User: What is the target, and where does the minibinder sit? These are the starting sequences.

Target: MRAYRGRLHSGEGPGEQVHAASFLRKRELVLDTSLKHDSIELARILTHEIFHFVWWRLGNRTRLEWQALIEEEFARGAMGELGWSAEARKKCLSVEDRHDRTRIWRDYICESFCDTAAWIYSGVSEHEEFTLKPRFRTIRRDWFDQLTRHHGGALRI

Binder: MSEEELKSRLNAKKLVSDFPEYAEELIKEGKATGTYDENGEIKTVRIRMTPEVAKRIMEIIEEARQ

The predicted pose of the binder on its target:
Amino acid sequence: MRAYRGRLHSGEGPGEQVHAASFLRKRELVLDTSLKHDSIELARILTHEIFHFVWWRLGNRTRLEWQALIEEEFARGAMGELGWSAEARKKCLSVEDRHDRTRIWRDYICESFCDTAAWIYSGVSEHEEFTLKPRFRTIRRDWFDQLTRHHGGALRI
Amino acid sequence: MSEEELKSRLNAKKLVSDFPEYAEELIKEGKATGTYDENGEIKTVRIRMTPEVAKRIMEIIEEARQ
């Protein structure tokens, strides 16, 4: 399954190969049935995709606070991420992407939020894709704890 | 295998059972649909993510974390 121009396609062709996609304006989630055979990936992917809906409903101030947390990680030389979606995008960032806050940068920021949420909420505590150093993980978890406290212990989905 | 890893695998097993069951319920209720190949086999599942459905999926995930 591949995502291209806001649509899903089967087989070979243009677009990135995906197992799931969220369509925020239509409020739909699409899943590849192959995920039913990999319970760890199902948990991580479901949580990741649901948090795209959470991200969509965050106020701009909150999104900028997350961006500032990530910018501080870069300033401190942090390497790694909490999932392939974020790490792949992080590796593709140019200096110009970071400086000018391009679409590529904004996509990375969103994916870092969603992969971090999957790390916190999916029930999967160990995974080869968790490459961010523990001290940065603690900072991210604290940020999410504050986010949920601000919303009375529950996030709007 | 660590104790933490064992717990993660056990929780993931519960999810593999509970989520497909809920997805089938959603299809039965018209809140989800499948896409099909030329042989009539399901390839993808499309879920209508109302606030109620999203909340229930998160509950299933949280219950599986125990």
């Amino acid at each position: 399954m591949r995502a291209y121009r806001g649509r899903l396609h089967s087989g070979e062709g243009p677009g990135e190969q995906v197992h799931a996609a969220s369509f925020l304006r239509k409020r739909e989630l699409v899943l590849d049935t192959s995920l039913k055979h990999d319970s760890i990936e199902l948990a991580r992917i479901l949580t990741h995709e649901i948090f795209h809906f959470v991200w969509w409903r965050l106020g701009n101030r909150t999104r900028l606070e997350w961006q500032a947390l990530i910018e501080e990680e870069f300033a401190r030389g942090a390497m790694g991420e909490l999932g392939w979606s974020a790490e792949a995008r992080k590796k593709c960032l140019s200096v110009e992407d970071r400086h000018d806050r391009t679409r590529i940068w904004r996509d990375y920021i969103c994916e870092s939020f969603c992969d971090t949420a999957a790390w916190i909420y999916s029930g999967v505590s160990e995974h080869e894709e968790f490459t961010l150093k523990p001290r940065f993980r603690t900072i991210r978890r604290d940020w999410f704890d504050q986010l949920t406290r601000h919303h009375g212990g529950a996030l709007r989905i | 295998m660590s104790e933490e890893e064992l717990k993660s695998r056990l929780n993931a097993k519960k999810l593999v059972s509970d989520f497909p069951e809920y997805a089938e319920e959603l299809i039965k209720e018209g809140k989800a649909t499948g896409t099909y190949d030329e042989n009539g086999e399901i390839k993808t599942v499309r879920i209508r993510m109302t606030p109620e459905v999203a909340k229930r999926i998160m509950e299933i995930i949280e219950e599986a974390r125990q």

Model: The target is a SprT-like domain-containing protein from Bryobacterales, possibly just one domain of it. Its site combines a strand spanning R27 to D32, a helical surface including S39, L46 and I50, and a loop from G123 to E126. The 66-residue binder pairs its second strand with the target's strand and rests two helices on the remainder. All structures and outcomes here are model predictions, plausible but untested by experiment.

User: What happens with R9L and K13E in the binder?

Model: Computed binding goes up, and this variant becomes the running best. Both positions lie in the first helix and only graze the target around S39 and I40, before and after. Binder N11 gains a hydrogen bond to the backbone of target G123, which may help, but neither mutation can be credited alone.

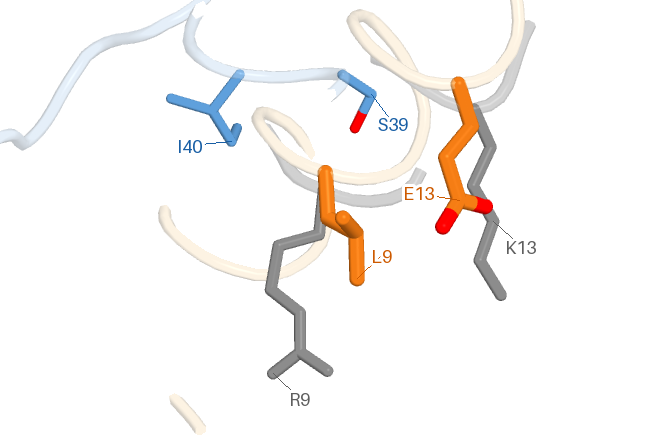
R9L and K13E near target S39 and I40, with old side chains gray, new ones orange and target residues blue. Only one of the repeated predictions is pictured each time, with dashes for its possible hydrogen bonds; the text follows the consensus of the predictions, so the two can differ.

User: What about Y36F and E41D?

Model: Predicted binding is essentially unchanged, so neither is kept. Binder position 36, in the first strand, makes no lasting target contact with either ring. At loop position 41, the shorter aspartate preserves glutamate's salt bridge to target K36.

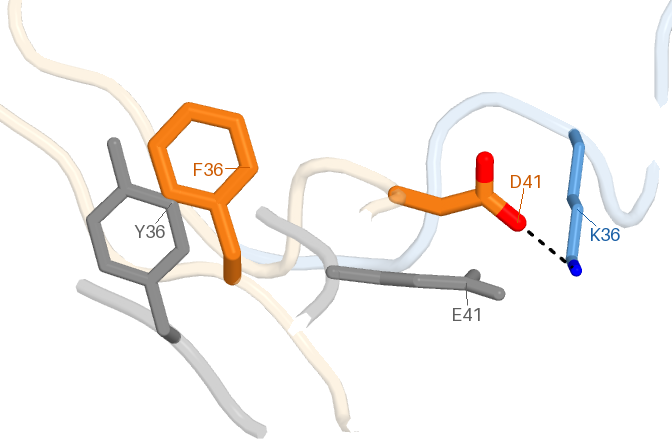
E41D and Y36F with target K36, the old binder superimposed on the new pose.

User: And E41D paired with E13L?

Model: That variant is expected to be a much weaker binder than the running best. Binder D41 now only brushes target K36, losing the salt bridge, while L13 skims target S39 as glutamate does. Since the previous variant tolerates E41D, suspicion falls on leucine, perhaps because little of its greasy surface is buried.

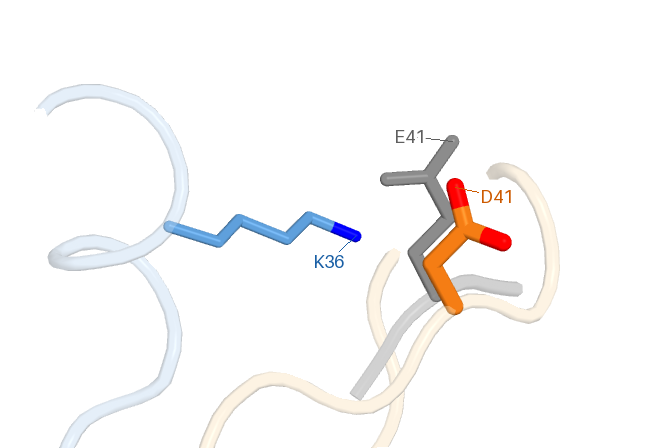
E41D beside target K36.

User: What do S8M and I57T do?

Model: They are predicted to destabilize the complex greatly. Binder S8, in the first helix, hydrogen-bonds to target S125 and the backbone of G123 and S125. Methionine trades those bonds for packing against target I40 and V124, and binder N11 loses its bond too. In the second helix, T57 still meets target L46 and I50, but is more polar than isoleucine. Either change could be costly.

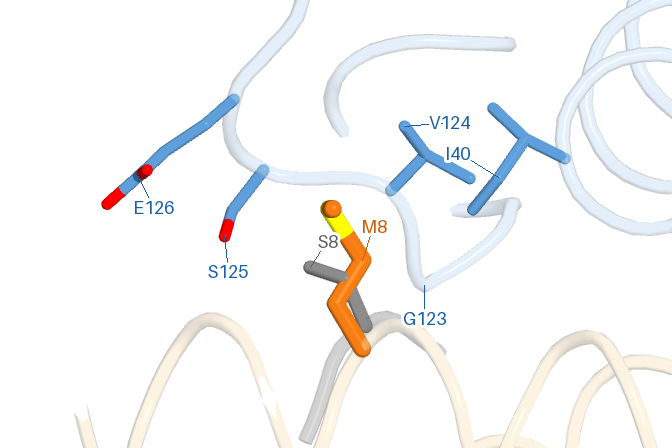
S8M among target I40, G123, V124, S125 and E126.

User: How do L9V and R46K fare?

Model: Computed binding goes down. Binder V9 loses leucine's light touch on the target. On the pairing strand, K46 lies against target E28 and V30 as arginine does, but lacks the salt bridge to E28. Keeping the charge does not guarantee keeping arginine's reach and geometry.

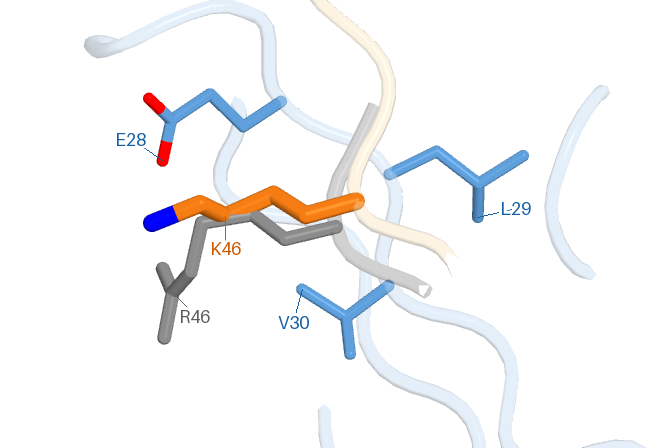
R46K beside target E28, L29 and V30.

User: What about S8L with P51D?

Model: The pair is predicted to diminish binding sharply. Binder P51, in the second helix, hardly meets target R27, whereas D51 forms a salt bridge with target R57. However, L8 gives up serine's hydrogen bonds for contact with target V124, and binder N11's bond disappears again. The new bridge apparently cannot compensate.

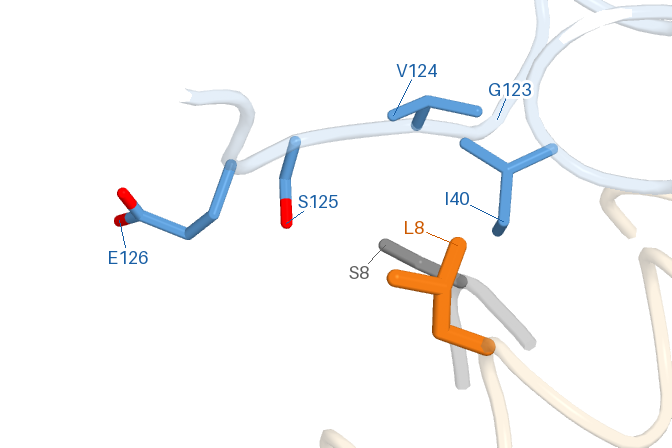
S8L among target I40, G123, V124, S125 and E126.

User: And S8Y with I47H?

Model: Computed binding falls steeply. The variant has no reliable placement, so its contacts are unknown. Tyrosine may be too bulky for serine's spot, while histidine puts a polar ring where binder I47 pairs its backbone with target L29.

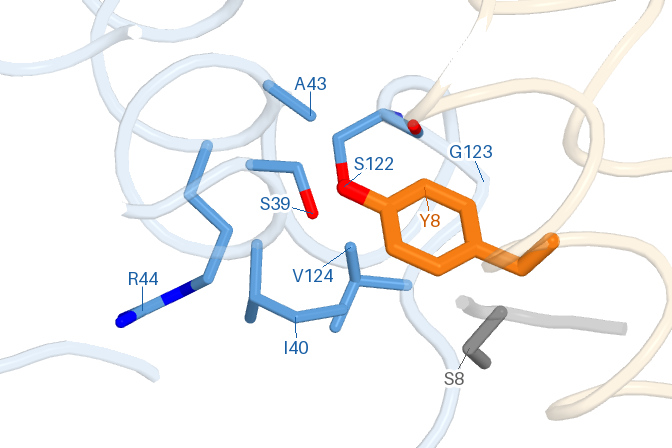
S8Y, overlaid on the earlier design's pose, with target S39, I40, A43, R44, S122, G123 and V124.

User: What comes of N11L and F19M?

Model: A much weaker binder is expected from these first-helix mutations. Leucine's side chain cannot make N11's hydrogen bond to target G123, and it loses steady contact. Binder F19 spans target L31 and L46, but methionine reaches only L46. Binder A12 also stops nestling against target S39 and I40, suggesting a less well seated helix.

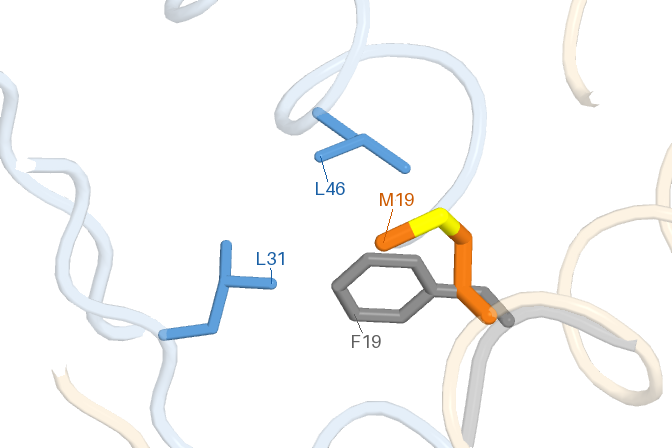
F19M with target L31 and L46.

User: How about V16F and I42K?

Model: They are predicted to destabilize the complex. In the first helix, F16 adds target H37 and D38 to valine's contacts with K36, S39 and L42. Binder loop residue K42 retains isoleucine's contacts with target T33, but brings a positive charge near target K36. Binder E41's salt bridge and N11's hydrogen bond both vanish, which may outweigh the added packing.

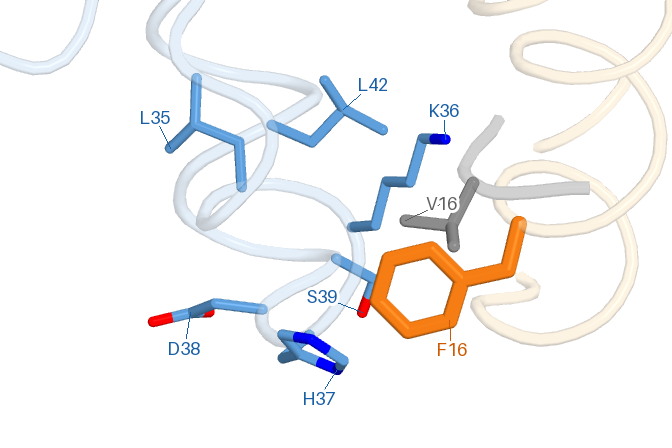
V16F with target L35, K36, H37, D38, S39 and L42.

User: What do T44G and I57A do?

Model: Computed binding drops. Binder position 44 only skims target L31 to T33 either way, though glycine may loosen the strand. Alanine at 57 gives up isoleucine's packing against target L46 and I50, scarcely reaching the latter. Binder E41 also loses its salt bridge.

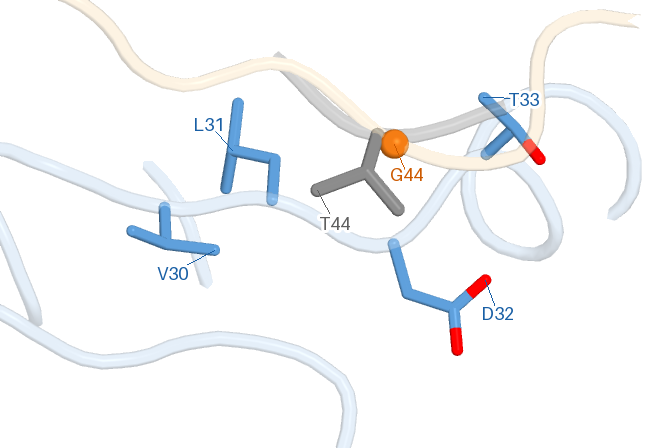
T44G beside target V30, L31, D32 and T33.

User: And V45L with I47K?

Model: This variant is expected to be a far weaker binder, and no dependable arrangement emerges for it. In the running best, V45 and I47 form backbone hydrogen bonds with target L31 and L29, respectively. Their beta-branched side chains favor strands, so replacing both may undermine the pairing.

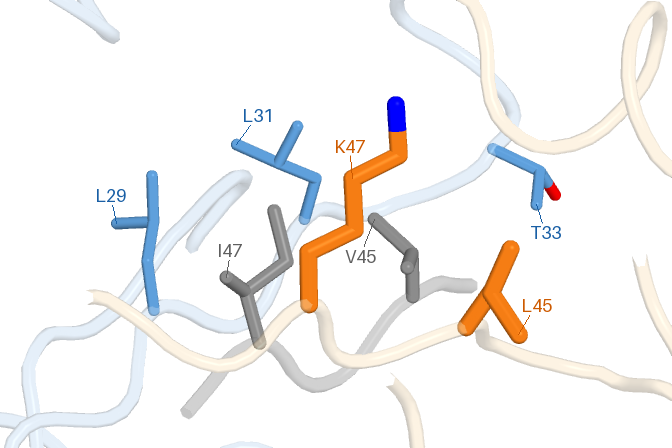
V45L and I47K with target L29, L31 and T33.

User: What about L15F and F19K?

Model: They are predicted to diminish binding severely, again leaving the binder's placement uncertain. Binder L15 normally rests against target A43 and L46, and F19 against L31 and L46. Phenylalanine may crowd the first spot, and lysine would bring charge into a hydrophobic patch.

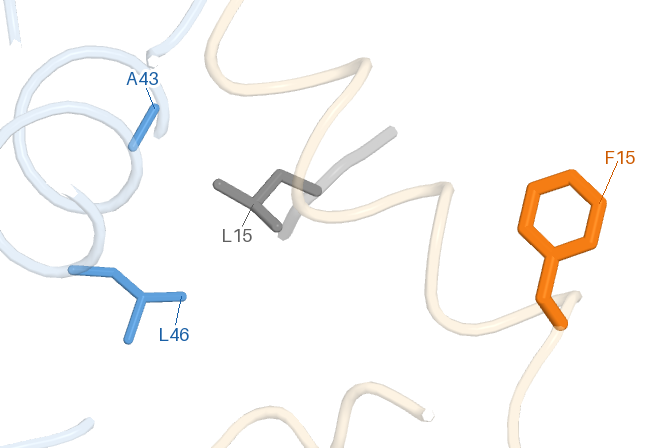
L15F, overlaid on the earlier design's pose, with target A43 and L46.

User: What happens with E5K and A54G?

Model: The pair is predicted to boost binding and joins R9L and K13E in the running best. Binder E5, in the first helix, sits near the similarly negative target E126; lysine touches it only lightly but plausibly relieves repulsion. In the second helix, G54 loses most of alanine's contact with target I157. Meanwhile, binder M49 gains packing against target I50, and binder R65 hydrogen-bonds to the backbone of target Y121. The mutations' contributions cannot be separated.

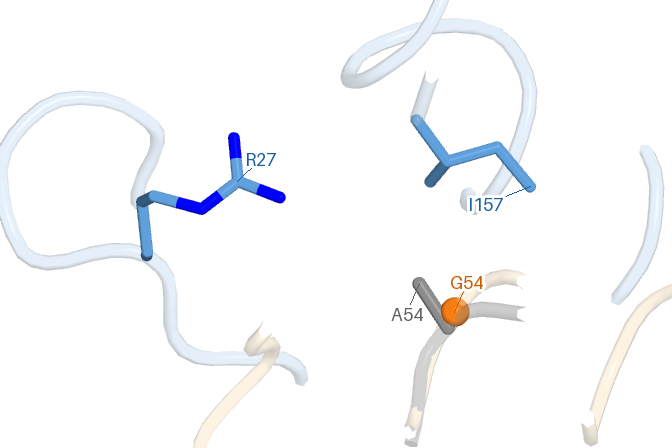
A54G with target R27 and I157.

User: How do E13D and V16A fare?

Model: They are predicted to stabilize the complex, and both enter the running best. Binder D13 hydrogen-bonds to target S39, which glutamate only grazes. Binder A16 keeps contact with S39 while letting go of target K36 and L42, and binder V45 gains contact with target T33. The shorter side chains may together fit better around S39.

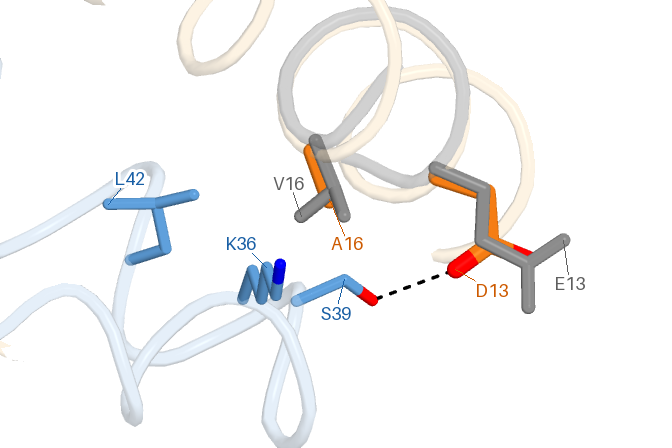
V16A and E13D with target K36, S39 and L42.

User: And K5E with A16V?

Model: Computed binding goes down with these reversions. Binder E5 has no steady target contact, and V16 regains target K36. Binder L15, M49 and M58 add packing, but E4 loses contact with target E126, while S8 loses its contact with target V124 and its bond to the S125 backbone. A looser hold on that loop may explain the decline.

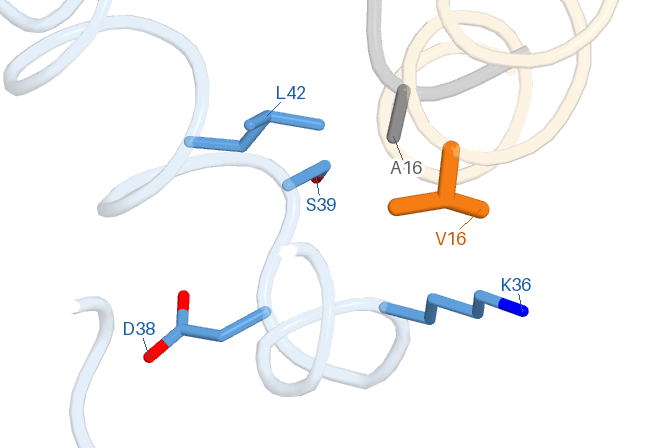
A16V with target K36, D38, S39 and L42.

User: What about I47H and I57V?

Model: The result is expected to be a much weaker binder, with no trustworthy pose. Valine shortens a side chain that meets target L46 and I50, and histidine again alters the strand opposite target L29. Every variant replacing binder I47 lacks a reliable placement, which implicates that position, although it is never mutated alone.

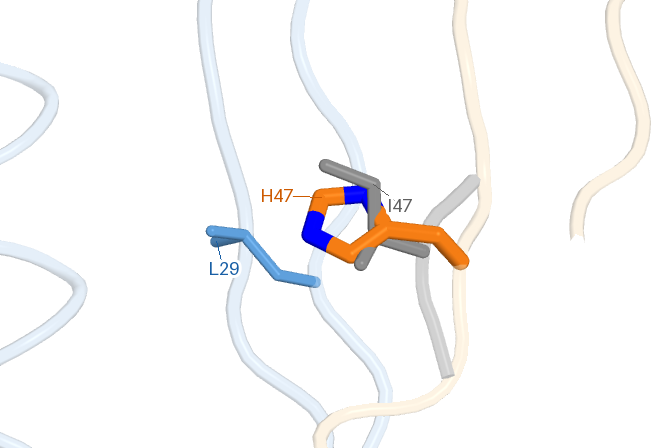
I47H beside target L29.

User: Which design is best overall?

Model: The one carrying E5K, R9L, K13D, V16A and A54G relative to the start. It is expected to be a far stronger binder than the starting design, and its interface is confidently modelled.

Sequence: MSEEKLKSLLNADKLASDFPEYAEELIKEGKATGTYDENGEIKTVRIRMTPEVGKRIMEIIEEARQ

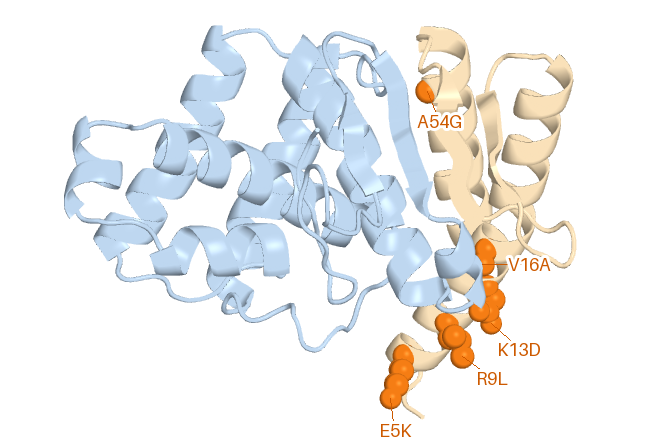
The final complex, with the target pale blue, the binder pale orange and side chains differing from the start as orange spheres.

User: What does this target want from a binder?

Model: The predictions favor backbone pairing from binder K43, V45, I47 and M49 to target T33, L31, L29 and R27, with beta-branched residues at 45 and 47. Alongside it, they favor arginine at 46 for target E28 and an acid at 41 for target K36.

Hydrophobic binder residues L15, F19, M49, I57, M58 and I61 cover the patch around target L46 and I50. In the first helix, compact polar groups supply hydrogen bonds: S8 and N11 to the target's G123 to S125 stretch, and D13, accompanied by a small A16, to target S39. Lysine appears preferable to glutamate at binder position 5, near target E126.

Because the mutations come in pairs, these preferences are inferences. The predictions argue against bulk at binder position 8, leucine at 11 or 13, lysine at 19 or 42, histidine or lysine at 47, and smaller side chains at 57.